Designing an antibody Fv against an ArsR/SmtB family transcription factor

The target was a metalloregulator of the ArsR/SmtB transcription factor family.

Target sequence, whose residues carry no prefix: MRIFDILGDPVRRRILELLGTREMSAGELVEAIRGEFGISQPAVSQHLRVLREGGLSVVRAEAQRRLYTLRAEPLAEIEAWLAGFHTKPAKASDKKLRKEAKHGKKRKKHKAALAHLPKVPKRRKSKS

Starting Fv, with heavy (H:) and light (L:) chains each numbered sequentially: VH: EVQLQQSGAELVKAGASVKLSCPASGLTFTDGYIHWVKQRPEQGLEWIGRIDPLSGYTKFDPKFQGKATITADTSSNTAYLQLSSLTSEDTAVYYCAREEIFIMDYWGQGTTLTVSS VL: DIQMTQSSSSFSVSLGDRVTITCKATEDISEFLAWYQQKPGSAPRLLISGASSLQTGVPSRFSGSGSGKDYTLSITSLQTEDVATYYCQQQLNEEYTFGGGTKLEIK

A model of the two together, with the target as the first chain:
Amino acid sequence: MRIFDILGDPVRRRILELLGTREMSAGELVEAIRGEFGISQPAVSQHLRVLREGGLSVVRAEAQRRLYTLRAEPLAEIEAWLAGFHTKPAKASDKKLRKEAKHGKKRKKHKAALAHLPKVPKRRKSKS
Amino acid sequence: EVQLQQSGAELVKAGASVKLSCPASGLTFTDGYIHWVKQRPEQGLEWIGRIDPLSGYTKFDPKFQGKATITADTSSNTAYLQLSSLTSEDTAVYYCAREEIFIMDYWGQGTTLTVSS
Amino acid sequence: DIQMTQSSSSFSVSLGDRVTITCKATEDISEFLAWYQQKPGSAPRLLISGASSLQTGVPSRFSGSGSGKDYTLSITSLQTEDVATYYCQQQLNEEYTFGGGTKLEIK
Repeated sequence: MRIFDILGDPVRRRILELLGTREMSAGELVEAIRGEFGISQPAVSQHLRVLREGGLSVVRAEAQRRLYTLRAEPLAEIEAWLAGFHTKPAKASDKKLRKEAKHGKKRKKHKAALAHLPKVPKRRKSKS
Repeated sequence: EVQLQQSGAELVKAGASVKLSCPASGLTFTDGYIHWVKQRPEQGLEWIGRIDPLSGYTKFDPKFQGKATITADTSSNTAYLQLSSLTSEDTAVYYCAREEIFIMDYWGQGTTLTVSS
Repeated sequence: DIQMTQSSSSFSVSLGDRVTITCKATEDISEFLAWYQQKPGSAPRLLISGASSLQTGVPSRFSGSGSGKDYTLSITSLQTEDVATYYCQQQLNEEYTFGGGTKLEIK
């Protein structure tokens, strides 16, 4: 499951926010999420499995308990996607422009980017 | 598919010890707990305890403290139940079960232990 | 230590009946409760988790409900394959306690 599909679910985003503040047991997560979203314990259990299999959480053993811990490394994919919007197509064109300096921009700017946004309809790309 | 293929029936003399095995396949062994459950003839289910294969830590029902030992071998994906100082009260079927995040949906077929005098 | 009580140890039932099995905890278990079906000579089968969520492959004639300390398993239109013993299990606080079981028998 791709990172954007994992984060497209508001329950999974909320679980990650909670894990960003502290480690939590499955029971603590079930109680918090069930109380906030009104979903069943098995539904929370499935979200936890998706996050673990997606590499966004790991389990740390503490004596007789399993504590869920945030793993933020896969979020780098989102950062890279957002960074793509900061690279101006015109800047890439400006580098090439040494060869053809009149291609519609002898007067323009900067951007590039990704997915701090949830699934919003298209844009002028980049895509993009 | 997930399978818990428990060892075969045991006939053991009172006072001895026995070690029952629960090899697991089709799962990631360290992703959840292995539980052991006792059922005496024509009686209900009794939770003995569980092991976390990730850490090796166990938890037991107080009734089985000192009677039961649970271990796991991550190289063979096998959990074990050892019972000591056997008596006729230990004659039962013993199940292992897999639980991940409160879902205990995979069970072994059970091992029948008979303790003779 | 949380105790689980199933008030009836057995029911004599007829095919097509609606059957309701109850389970009571000594403390609020916050719907950390599972129901299992067991037939003679076989391992238990998970039917319901989280008090009310049916496991994949369990017929829709089974349902679970309850909160706090009081929980029920219902079977509508009982079938021959539903003749079994039913156990509740609490799962709160990393403790796992079974109820005493309720056996269904066809009369």

All structures and changes in binding were predicted computationally, and none was confirmed by measurement.

The first step combined L:S49I and L:S53Y, following which the complex showed impaired predicted binding. The isoleucine at framework position L:49 packed on P42, which serine had only grazed. In CDR-L2, tyrosine still lay against P42 but gave up the serine's hydrogen bond to S40, and H:F102 lost its packing on A26, G27 and V30. The added bulk may have eased the binder away from that helical patch. The starting design remained the incumbent, the best design so far.

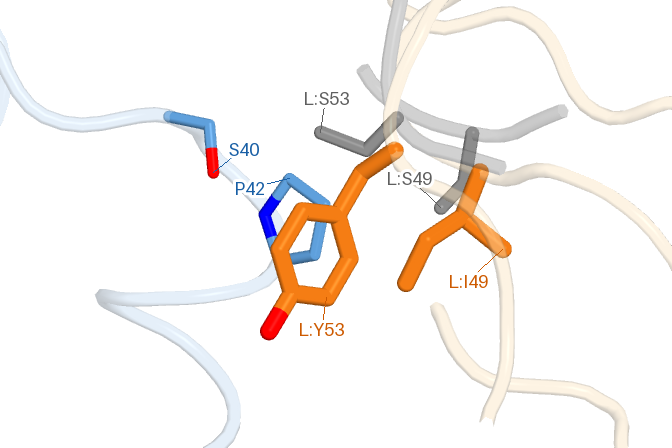
L:S49I and L:S53Y beside target S40 and P42, with old side chains gray, new ones orange and target residues blue. These views use one predicted model apiece and draw its polar contacts as dashes; a bond that most other predictions lack is treated as absent in the text.

Versus the incumbent, H:D52L in step two was predicted to bind far worse. The CDR-H2 aspartate had packed against R66 and formed a salt bridge with it. Leucine is of similar size but cannot pair with a positive charge, which probably explained the loss. The variant could not be placed reliably on the target, so its contacts were unknown, and it was dropped.

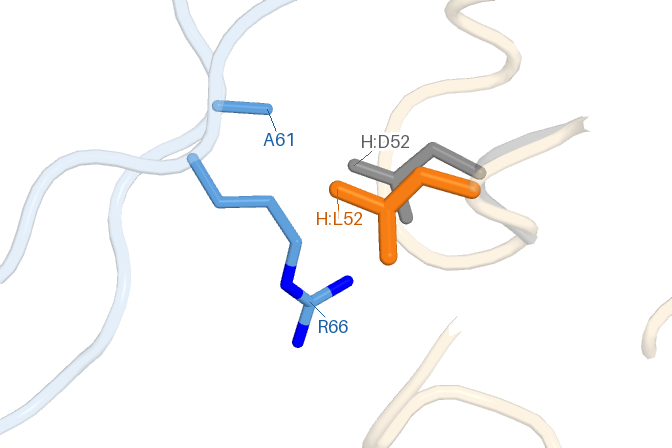
H:D52L near target A61 and R66, with the variant laid onto the earlier design's pose.

Step three compared H:E100D with the incumbent, and the prediction came out better. Glutamate at this CDR-H3 position had formed salt bridges with R49 and R52, neighbors on one face of a target helix. Aspartate kept them and also packed on R49, while H:D31 gained a backbone hydrogen bond to R52. The same charge on a side chain one methylene shorter seemed to allow a closer fit. The mutation was carried forward.

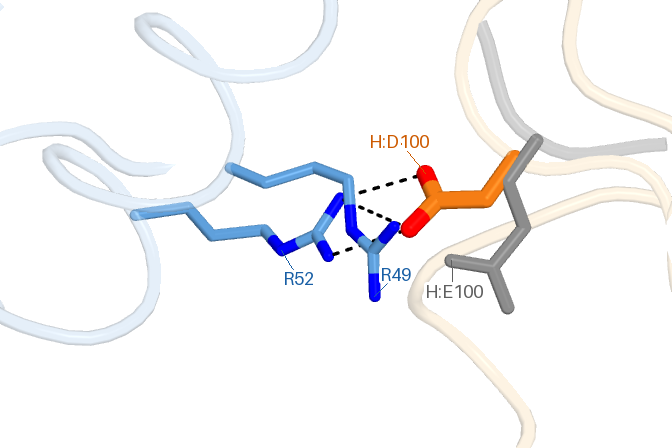
H:E100D with target R49 and R52.

In step four, the binder bearing H:D52W was expected to stick to the target far worse than the incumbent. The mutation removed the carboxylate that paired with R66, and again no trustworthy bound structure emerged. Since a modest aliphatic side chain and a large aromatic one fared alike, the missing charge was a likelier cause than size alone. H:D52 stayed.

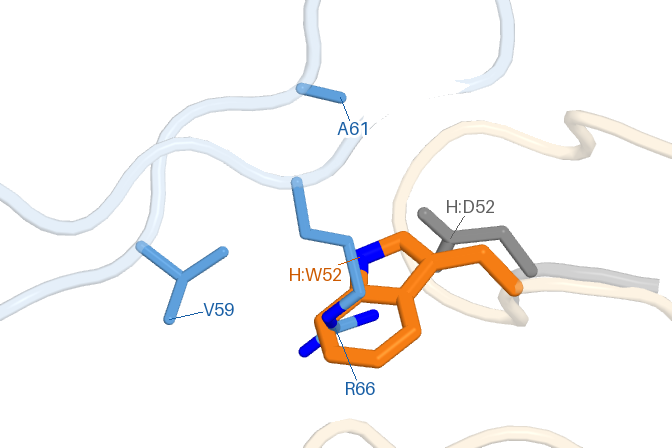
H:D52W near target V59, A61 and R66, with the variant laid onto the earlier design's pose.

With the incumbent as the baseline, H:D100A in step five sharply lowered predicted affinity. Alanine made no lasting contact, so the salt bridges to R49 and R52 went, along with the packing on R49. The backbone hydrogen bond from H:D31 to R52 and the packing of L:F32 on Q41 also disappeared, although H:L54 now reached R66. Read with step three, this suggested that shortening the side chain helped only while the acid remained. The aspartate was retained.

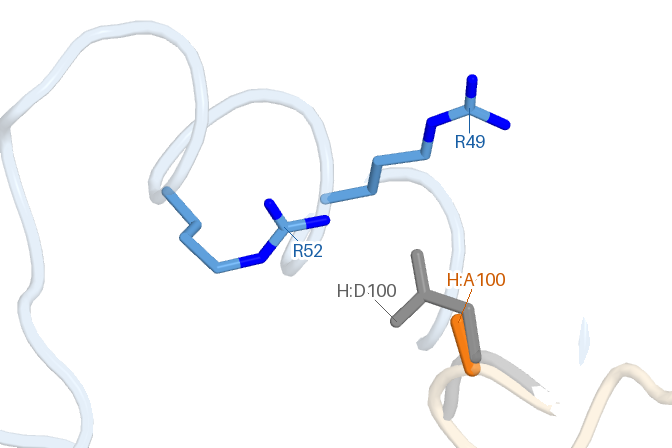
H:D100A with target R49 and R52.

The H:T30W variant of step six showed reduced binding in the prediction and was set aside. This CDR-H1 position hydrogen-bonded to R66 through its backbone, whether it held threonine or tryptophan. The large ring found no contact of its own, and the only other change was new packing of H:L54 on R66. The contacts did not explain the decline.

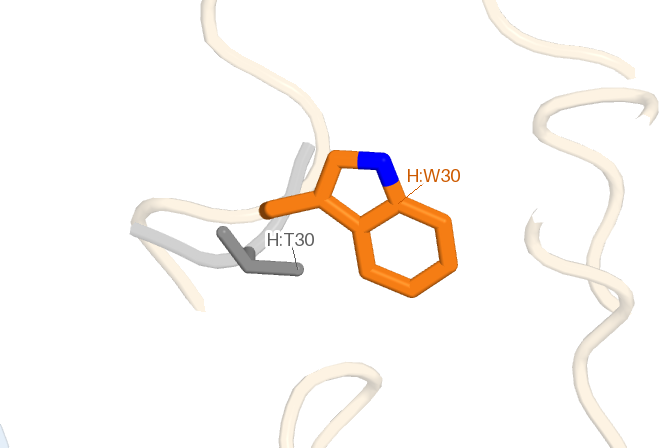
H:T30W, with no target residue near enough to be drawn.

Following L:Q91L in step seven, the complex showed improved predicted binding. The CDR-L3 glutamine had only brushed Q41, and leucine made no persistent target contact. Elsewhere, L:E31 gained a salt bridge with R34. The benefit was therefore probably indirect, perhaps because a hydrophobic residue settled the neighboring light-chain loops. This design, carrying H:E100D and L:Q91L, became the incumbent.

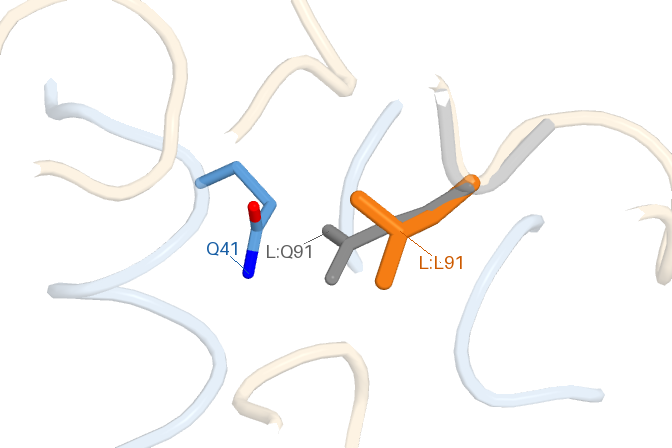
L:Q91L with target Q41.

Step eight paired H:R50S with H:Y57F in CDR-H2, and versus the incumbent it was predicted to bind about equally well. Serine lost the arginine's hydrogen bond to the backbone of Q64, while phenylalanine covered A63 and Q64 as tyrosine had. H:L54 gained packing on R66, and the salt bridge between L:E31 and R34 lapsed. Neither the arginine nor the tyrosine hydroxyl appeared essential here, though opposing effects could have cancelled. Neither mutation was kept.

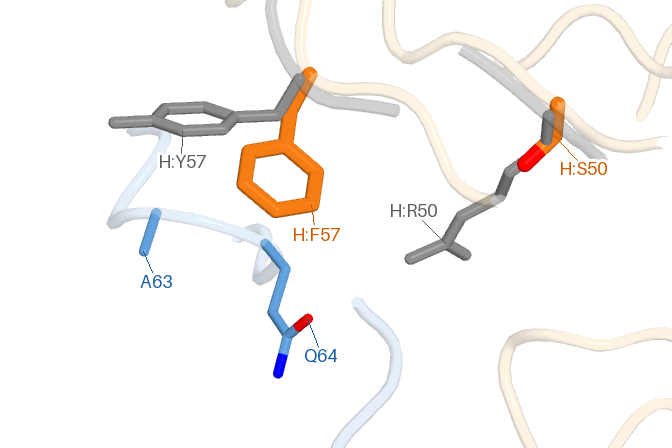
H:R50S and H:Y57F with target A63 and Q64.

Step nine set H:S55N and L:E95P together against the incumbent, and computed binding was better. In CDR-H2, serine had scarcely reached A61 and A63, whereas asparagine packed on A61 and hydrogen-bonded to the backbone of A63. A side-chain amide suits such a loop, where main-chain groups often lack partners. Position L:95 in CDR-L3 held no stable target contact before or after, although proline may have stiffened its loop. H:R50 moved its hydrogen bond from the backbone of Q64 to the side chain, H:L54 gained packing on R66, and L:F32 met R123. The credit could not be divided between the mutations, and both entered the incumbent.

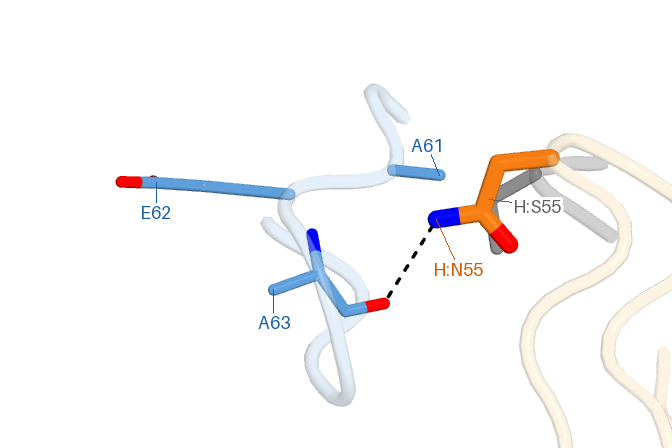
H:S55N with target A61, E62 and A63, with the old binder laid onto the new pose.

In step ten, the binder bearing H:L54V and L:S30G was predicted to stick less well than the incumbent. The CDR-H2 leucine had spanned V59, A61 and R66, but the shorter valine reached only A61, and H:D52 stopped packing on R66. In CDR-L1, glycine preserved the backbone hydrogen bond to R34. The thinner hydrophobic contact was a plausible cause, although extra flexibility from glycine could also have contributed. Both mutations were discarded.

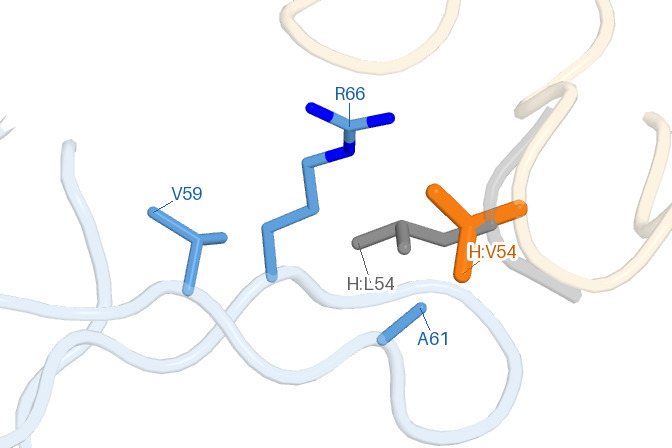
H:L54V with target V59, A61 and R66.

With the incumbent as the baseline, H:I101L in step eleven left predicted affinity about level. Leucine in CDR-H3 preserved the backbone hydrogen bond to S45 and the packing on S45, L48 and Y68. It added a backbone hydrogen bond to Q41 and packing on R49, while H:F102 picked up K127 and L:F32 let go of R123. The site apparently accepted either isomer, and added contacts did not guarantee a better design. H:I101 stayed.

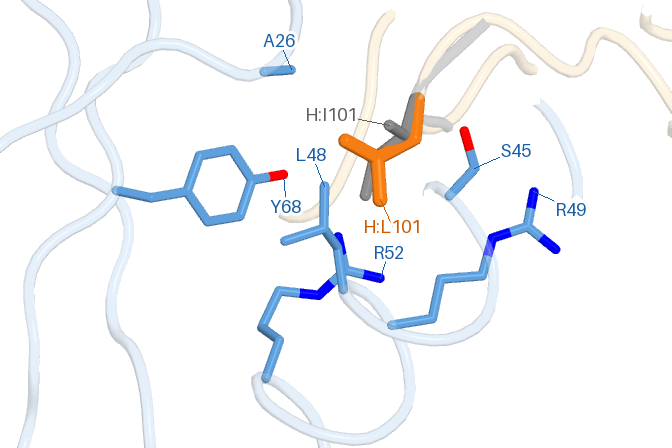
H:I101L among target A26, S45, L48, R49, R52 and Y68.

The L:N93S variant of step twelve showed essentially unchanged predicted binding and was not adopted. The CDR-L3 asparagine had rested on R124 and K127, and serine held on to neither. The packing of L:F32 on R123 and the backbone hydrogen bond from L:L92 to R123 also vanished. These target residues lay in the C-terminal tail, which may have been too mobile for its contacts to be worth much.

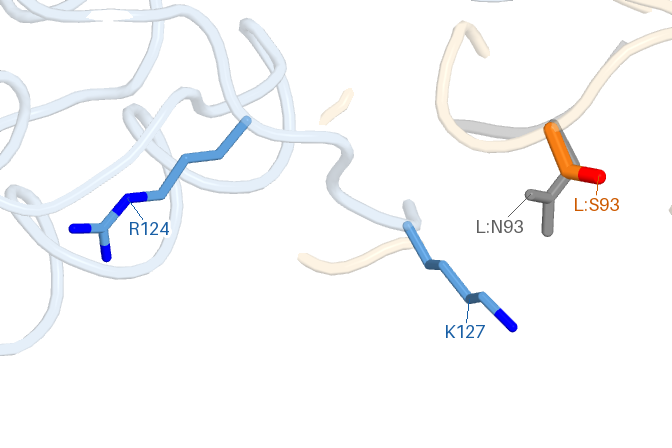
L:N93S with target R124 and K127.

Following H:L54R in step thirteen, the modelled complex showed severely impaired binding. Where leucine had packed on V59, A61 and R66, arginine merely skimmed V59, and the binder shifted on the target. H:T30 and H:D31 lost their backbone hydrogen bonds to R66, H:R50 lost its bond to Q64, and H:D31 came close to the like charge of E53. A new salt bridge from H:E99 to R66 and packing of H:I101 on R49 did not compensate. A long cation seemed ill suited to a nonpolar patch beside an arginine, and the incumbent stood.

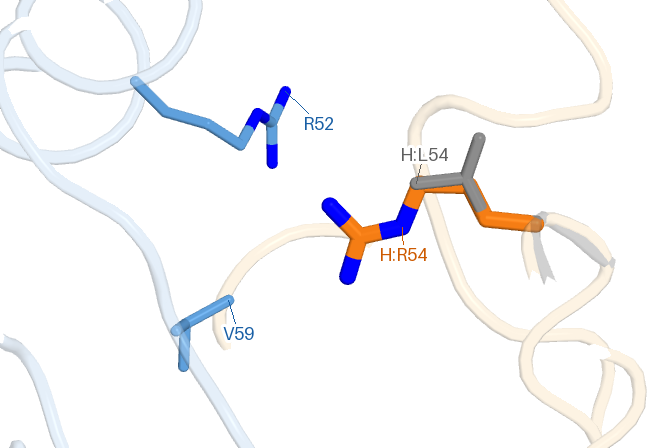
H:L54R near target R52 and V59, with the old binder laid onto the new pose.

Versus the incumbent, H:L54E in step fourteen was computed to bind far worse. Glutamate kept none of the leucine's contacts, and the binder again moved. H:D31 lost its packing and salt bridge with R52, and H:T30 its backbone hydrogen bond to R66. In exchange, H:E99 paired with R66, H:I101 touched R49 and H:K59 bonded to the backbone of A63. Because both charges did badly, the loss of hydrophobic packing was a better explanation than repulsion from R66 alone. Leucine was retained.

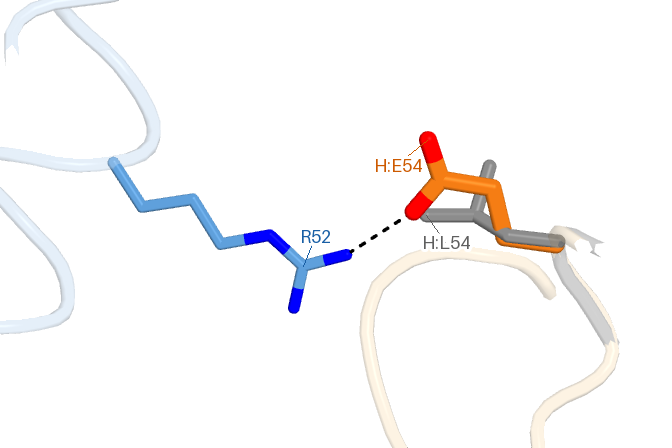
H:L54E near target R52, with the old binder laid onto the new pose.

Step fifteen compared H:I103L plus L:G50R with the incumbent, and predicted binding was far worse. Leucine in CDR-H3 packed on P42 as isoleucine had. In CDR-L2, glycine had made only glancing contact with Q41 and P42, whereas arginine packed on Q41 and hydrogen-bonded to it but brought its positive charge near R34. Backbone hydrogen bonds from L:S30 to R34 and from H:T58 to Q64 were lost, as was the packing of H:D52 on R66. Repulsion and crowding by the arginine were the likelier causes, though neither mutation was tested alone. Both were rejected.

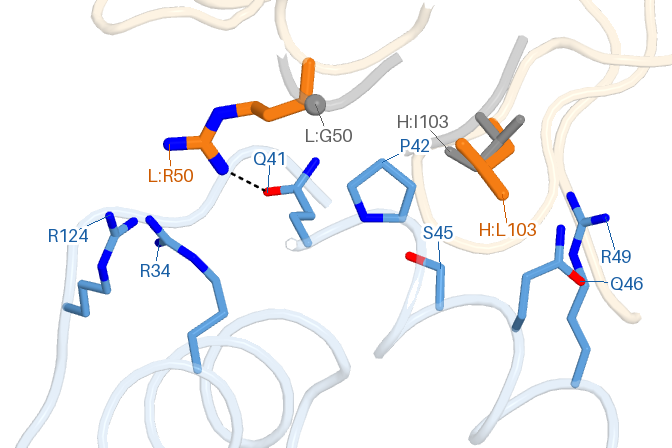
H:I103L and L:G50R with target residues including R34, Q41 and P42.

In step sixteen, the binder bearing H:D31Y was expected to stick about as well as the incumbent. Tyrosine in CDR-H1 gave up the salt bridge to R52 but still packed on that residue, added a backbone hydrogen bond to it and kept the one to R66. An aromatic ring can lie favorably against arginine, which may have offset the lost charge. Tail contacts from L:F32 and L:L92 to R123 and from L:N93 to R124 fell away, again without evident cost. The incumbent was unchanged.

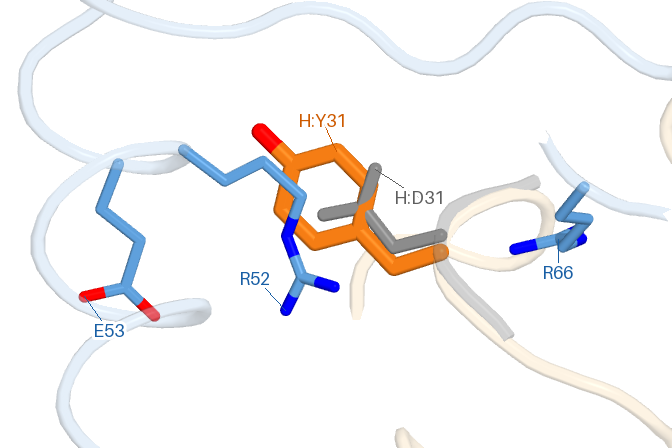
H:D31Y with target R52, E53 and R66.

The best design overall was the incumbent from step nine, carrying H:S55N, H:E100D, L:Q91L and L:E95P. It was predicted to bind far better than the start, and its interface was modelled with confidence.

Final Fv: VH: EVQLQQSGAELVKAGASVKLSCPASGLTFTDGYIHWVKQRPEQGLEWIGRIDPLNGYTKFDPKFQGKATITADTSSNTAYLQLSSLTSEDTAVYYCAREDIFIMDYWGQGTTLTVSS VL: DIQMTQSSSSFSVSLGDRVTITCKATEDISEFLAWYQQKPGSAPRLLISGASSLQTGVPSRFSGSGSGKDYTLSITSLQTEDVATYYCQQLLNEPYTFGGGTKLEIK

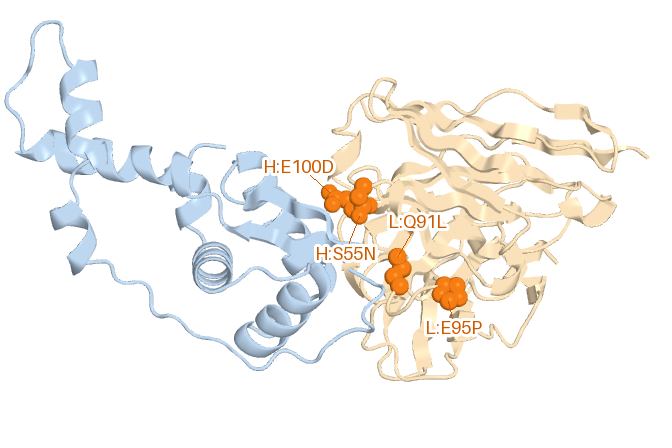
The whole final complex, with the target pale blue, the binder pale orange and side chains that differ from the start shown as orange spheres.

The predictions favored a binder that met the target's arginines with well-placed acids: aspartate at H:52 for R66, and aspartate in preference to glutamate at H:100 for R49 and R52. They also favored leucine at H:54 over V59 and A61, and accepted isoleucine or leucine at H:101 against S45, L48 and Y68. H:F102 covered A26, G27 and V30, though it was never varied. Leucine was preferred to glutamine at L:91, and asparagine at H:55 was favored jointly with proline at L:95. The charge at H:31 and the light chain's contacts with the target's tail appeared to matter less.

The predictions argued most strongly against removing the acid at H:52 or H:100 and against either charge at H:54. They also disfavored tryptophan at H:30 and, on the evidence of paired mutations only, a shorter side chain at H:54, added bulk at L:49 and L:53 beside P42, and a positive charge at L:50 near R34.